The starting design is a 68-residue minibinder that lays its first helix across the strands and loops of its target, the alkaline proteinase inhibitor/outer membrane lipoprotein Omp19 domain-containing protein from Histidinibacterium lentulum.

Target: MAQPVAGAPPQGTAPAPASLQERLSGSRLDLREQGGDAEPMTMLLNADGTSQTSVAGLTLTARWQATGDQLCQTDVRFMGMPSDDPSPQCVRVAVSGDRITMTGPGSDGDPETMTGTITPL

Starting design: RRRRRRRLRRFRWLYRWFYRQILRILFQRLRRSDDDGDDELQRLIIEVMRAFDPDEADPAADFFRRRQ

Binder W13, L14 and Y15 cover a patch that includes target M41, V91, M102 and M114. Further along, binder W17, F18, I22 and I25 follow a hydrophobic stretch around target L58, L60 and F78, while binder R24 pairs with target D85. All structures and binding effects here come from prediction rather than measurement. Each mutant changes the baseline, the best binder so far.

Q: What do I22W and I25M do?

A: Predicted affinity is far lower, and the mutant cannot be placed reliably on the target. Both isoleucines originally touch target F78. Tryptophan may be too bulky there, though methionine could share the blame.

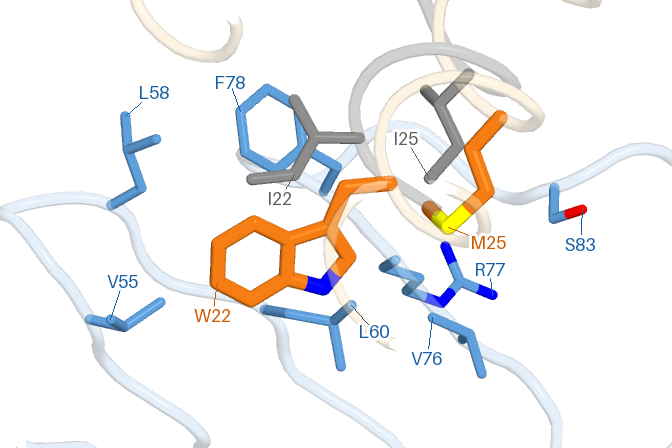
I22W and I25M near target L58, L60, V76 and F78, with old side chains gray, new ones orange and target residues blue. In every panel, a dashed line is a polar contact in that particular model; the discussion ignores those that don't recur across predictions.

Q: How do R16M and I25A fare?

A: Computed binding goes down. Binder I25 spans target V76 to F78 and M81 to S83, whereas alanine reaches only M81. Losing that coverage plausibly matters, but binder position 16 also lets go of target S107.

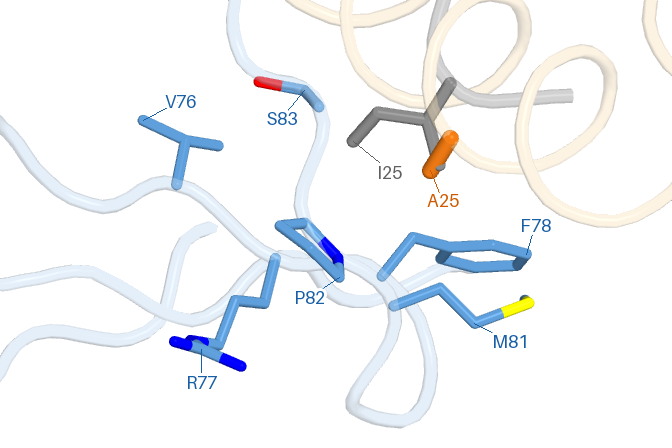
I25A beside target V76, F78, M81 and S83.

Q: What happens with W13F and E47R?

A: Predicted affinity increases, and this mutant becomes the baseline. Phenylalanine gives up tryptophan's side-chain hydrogen bond to the target E112 backbone, but keeps its packing partners and adds target T113 and M114. The smaller ring may fit better. Binder R47 only grazes the target, although its positive charge could suit this acidic protein.

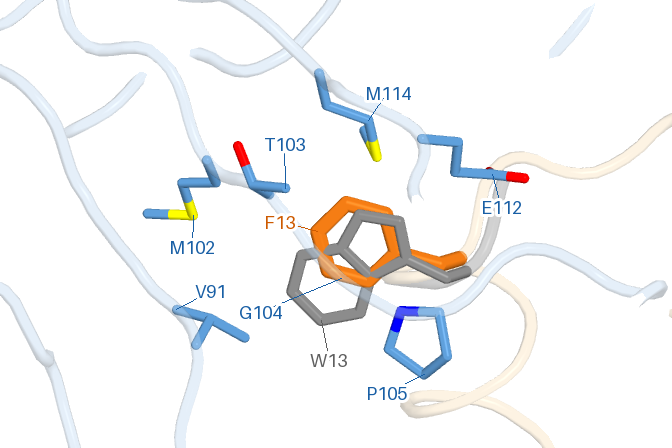
W13F among target V91, M102, G104, E112 and M114.

Q: What about I22L and R31Y?

A: The mutant ranks about the same, so the baseline stays. Leucine keeps target L58 and F78 while losing L60, apparently an adequate hydrophobic substitute. Binder R31 has only a glancing contact with target D84 to lose.

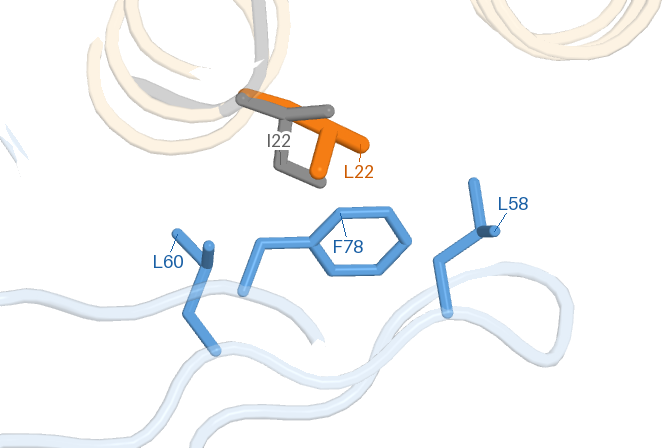
I22L beside target L58, L60 and F78.

Q: What follows from R12S and F13P?

A: The mutant is predicted to bind more weakly. Serine loses the salt bridge to target E33, and proline retains only target G104 and E112 of phenylalanine's partners. Proline also lacks an amide hydrogen, which may explain the lost backbone hydrogen bond to target E112.

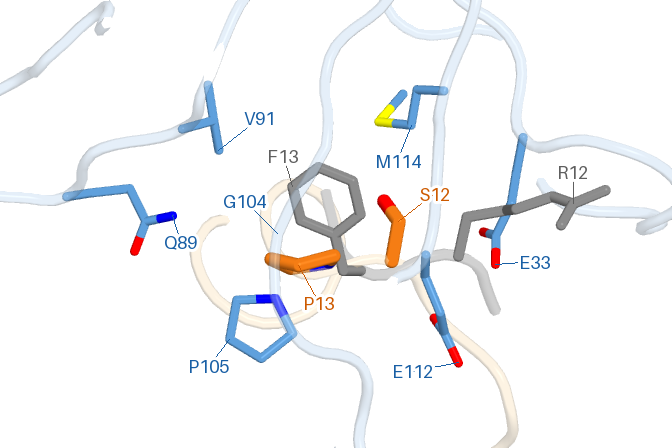
R12S and F13P near target E33, V91, G104 and E112.

Q: How do Q21E and Q28A compare?

A: Computed binding is essentially unchanged. Binder position 21 loses its hydrogen bond to target Q89, and position 28 loses those to the target P82 and D84 backbones. Such bonds may gain little over bonding with water.

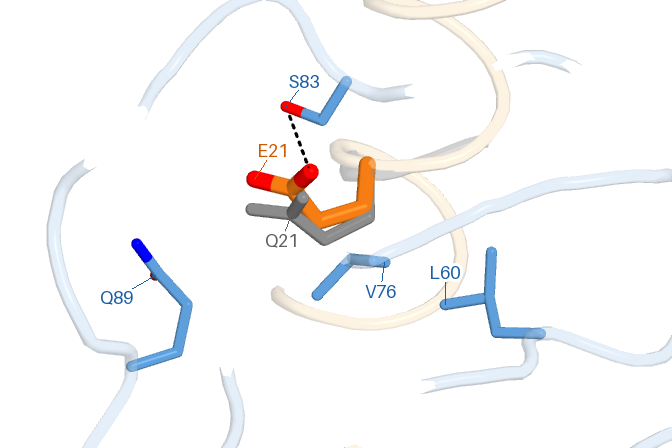
Q21E near target L60, V76, S83 and Q89.

Q: What comes of Y15F and F18S?

A: Predicted affinity holds about level. Binder position 15 loses its hydrogen bonds and packs only against target V55, while serine gives up most of phenylalanine's contact around target T53 and L60. The contacts do not explain this tolerance.

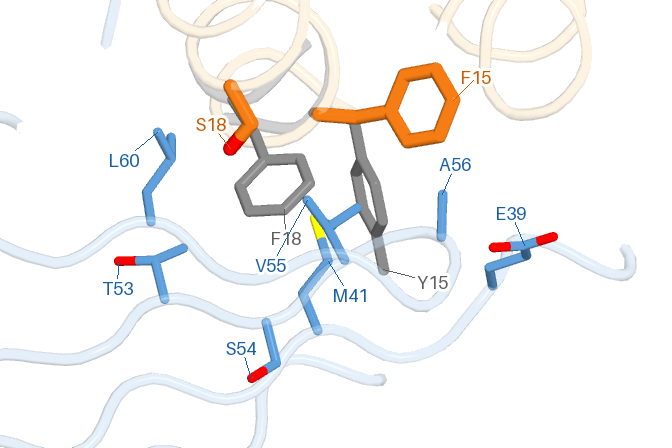
Y15F and F18S near target E39, M41, T53, V55 and L60.

Q: What do R9E and A51V do?

A: Computed binding goes up, and both changes join the baseline. Binder position 9, previously unengaged, makes a backbone hydrogen bond to target S107. Binder V51 merely brushes target A56, but nearby binder V48 now meets target L58. The benefit may come from how the loop and second helix settle, and neither change can be credited alone.

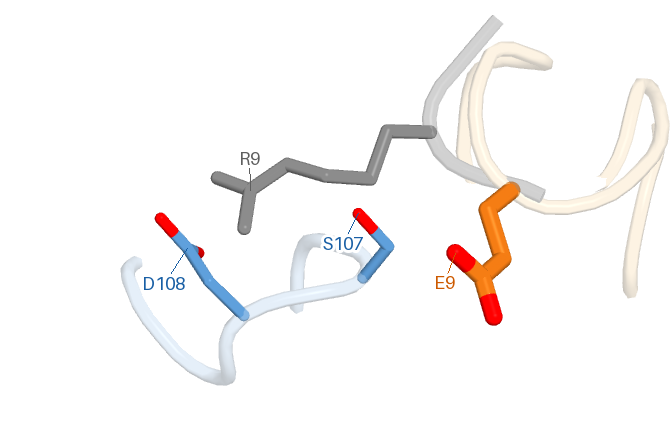
R9E beside target S107 and D108.

Q: How do Y15D and R29E fare?

A: Predicted affinity decreases. Tyrosine lies against target E33, A38, M41, V55 and M114, which aspartate largely abandons. Binder position 29 still touches target M81, so the likelier cost is a short, negative side chain beside hydrophobic and acidic residues.

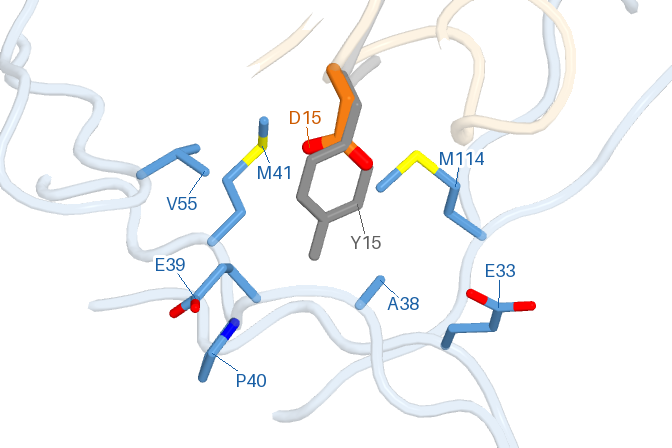
Y15D among target E33, E39, M41, V55 and M114.

Q: What happens with E40F and V48T?

A: The mutant ranks about level with the baseline. Phenylalanine makes a new contact with target M79, while threonine loosens valine's contact with target L58. These effects may cancel, or both may be small.

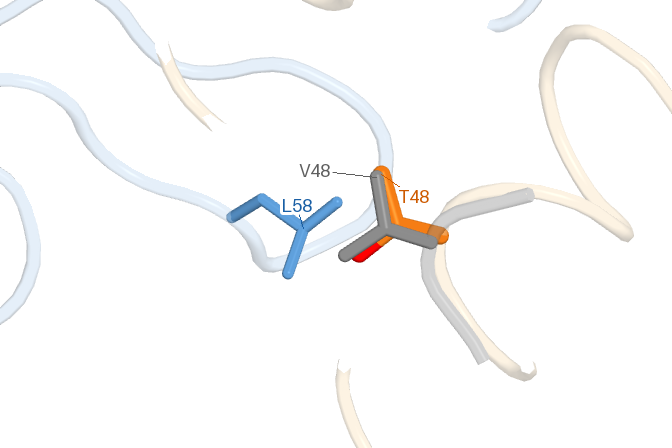
V48T beside target L58.

Q: What about I22T and Q68N?

A: Predicted affinity stays much the same. Threonine keeps target F78 but loses L58 and L60, suggesting that this site need not be completely filled. Binder position 68 has no lasting contact either way.

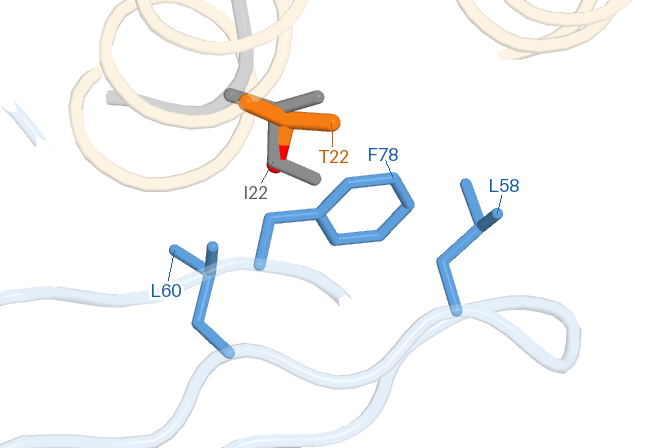
I22T near target L58, L60 and F78.

Q: What follows from I22Y and V48L?

A: The mutant ranks worse. Tyrosine adds target T59 to isoleucine's partners, and binder position 48 still meets target L58. However, binder W17 and Q21 both lose target L60, so the added bulk may displace neighboring side chains.

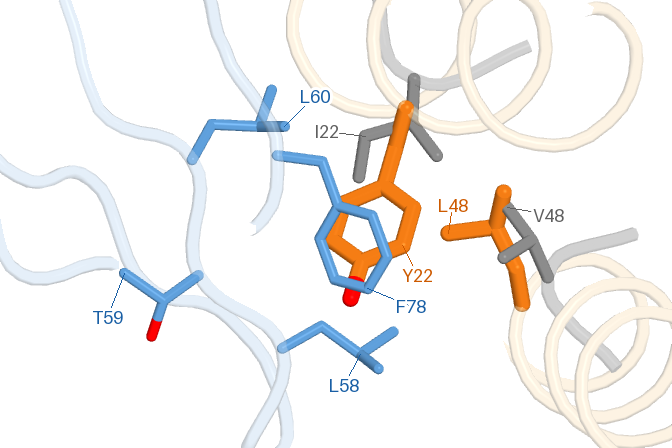
I22Y and V48L near target L58, T59, L60 and F78.

Q: How do R12S and Q28A compare?

A: Computed binding holds steady. Serine keeps the backbone hydrogen bond to target E33 while losing the bond to Q34, and alanine again sheds the bonds to target P82 and D84. This tolerance points to proline as the likelier problem in the R12S and F13P mutant.

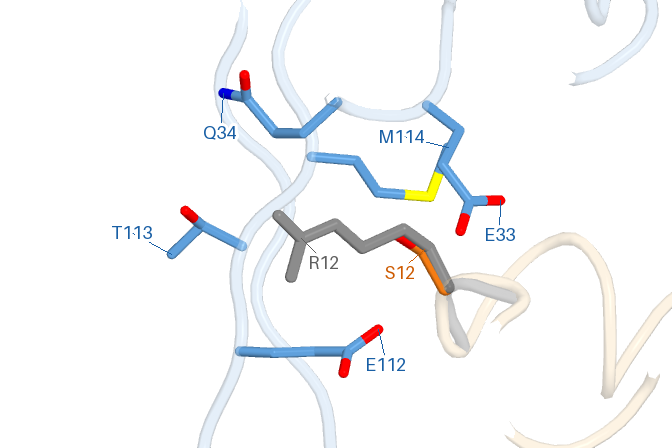
R12S near target E33, Q34 and M114.

Q: What comes of L14W and F52V?

A: The mutant is predicted to bind far more weakly. Tryptophan keeps leucine's partners, target M41, M102 and M114, and extends to Q89 and V91. Yet binder W17 loses its hydrogen bond to target Q89, and position 52 loses target V55. Crowding, lost support from the second helix, or both could be responsible.

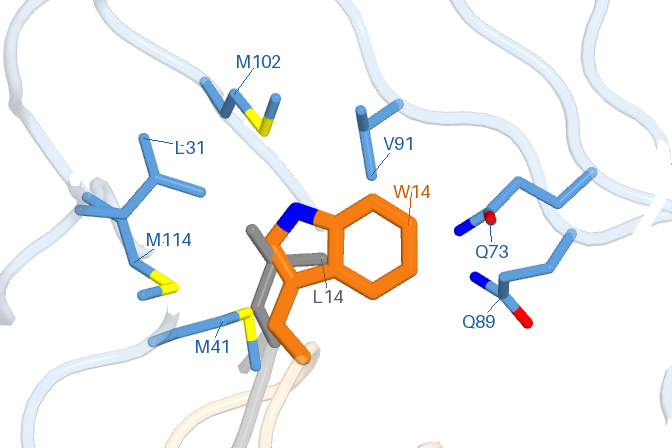
L14W among target M41, Q89, V91, M102 and M114.

Q: What do F13I and R24K do?

A: Predicted affinity is lower. Isoleucine loses target M102, T113 and M114, along with the backbone hydrogen bond to E112. Lysine still forms a salt bridge, with target D85 instead of D84, so the missing ring seems the likelier cause.

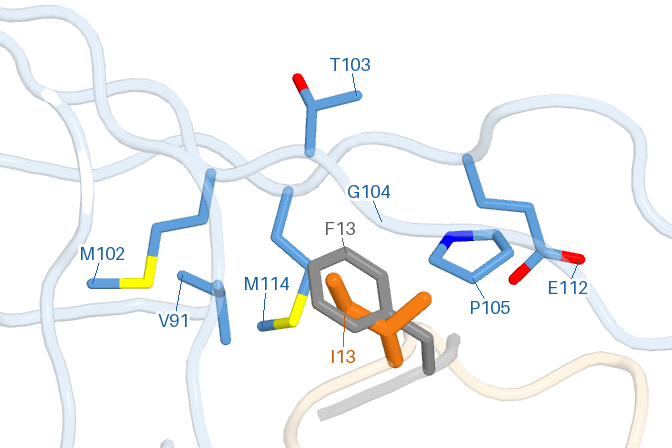
F13I among target V91, M102, E112 and M114.

Q: How do I22T and Q28R fare?

A: The mutant ranks about the same. Threonine again keeps only target F78. Arginine trades hydrogen bonds to the target backbone for a salt bridge with target D84, with no evident net benefit.

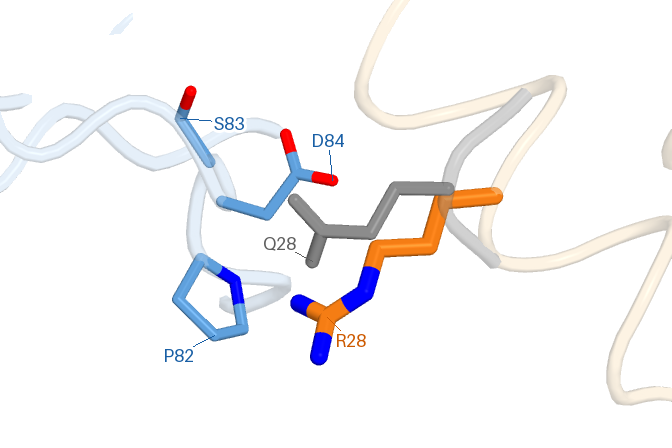
Q28R beside target P82, S83 and D84.

Q: What happens with R5I and V48I?

A: Computed binding goes down. Binder position 5 loses its hydrogen bond to target S107. Binder I48 still touches target L58, but binder F52 leaves target V55. Either a looser loop or a nudged second helix could account for the drop.

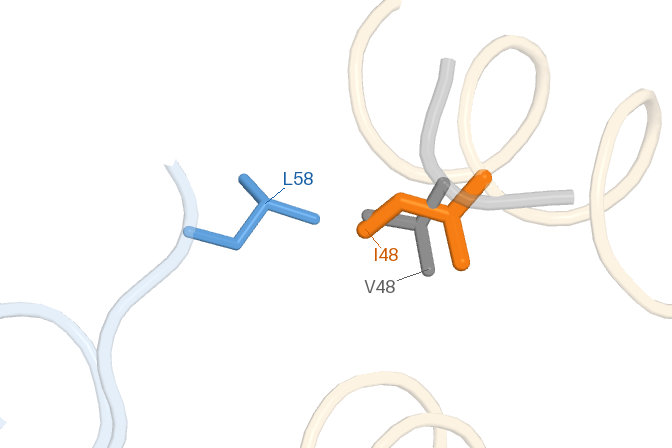
V48I beside target L58.

Q: What about Y15A and I22D?

A: Predicted affinity decreases sharply, and no dependable bound structure emerges. Alanine removes the ring that covers target M41 and V55, while aspartate would bring a charge against target L58, L60 and F78. Both plausibly undermine hydrophobic packing.

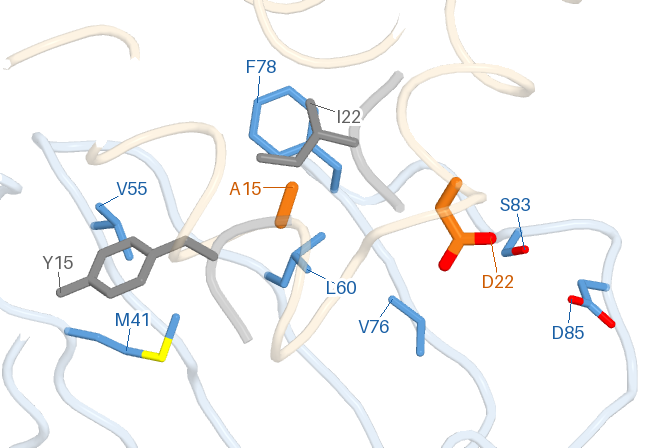
Y15A and I22D, superimposed on the baseline's pose, near target M41, V55, L60 and F78.

The best design overall carries W13F, E47R, R9E and A51V. It ranks far better than the start, and its interface is predicted with confidence.

Final design: RRRRRRRLERFRFLYRWFYRQILRILFQRLRRSDDDGDDELQRLIIRVMRVFDPDEADPAADFFRRRQ

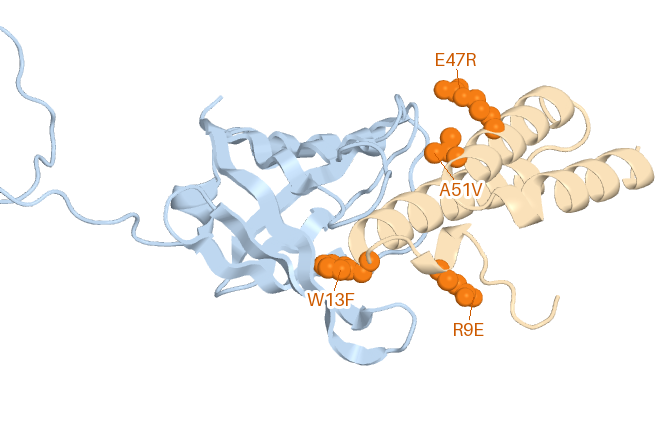
The whole final complex, with the target pale blue, the binder pale orange and side chains that differ from the start as orange spheres.

The predictions favor a binder whose first helix presents hydrophobic side chains of the right size, although paired changes make each position's preference an inference. Phenylalanine suits position 13, against target V91, M102 and M114. Leucine suits 14, an aromatic ring suits 15, and isoleucine suits 25, beside target V76 and F78. Position 22 accepts a modest, uncharged side chain such as isoleucine, leucine or threonine. Binder R5 and F52 appear worth keeping as support, along with E9, R47 and V51, while positions 12, 18, 21 and 28 show room for variation.

On the binder, the predictions argue against bulky aromatics at 14 or 22, aspartate at 15 or 22, losing the ring at 13 or 15, and trimming 25 to alanine. This target appears to reward a comfortable fit more than simply adding contacts.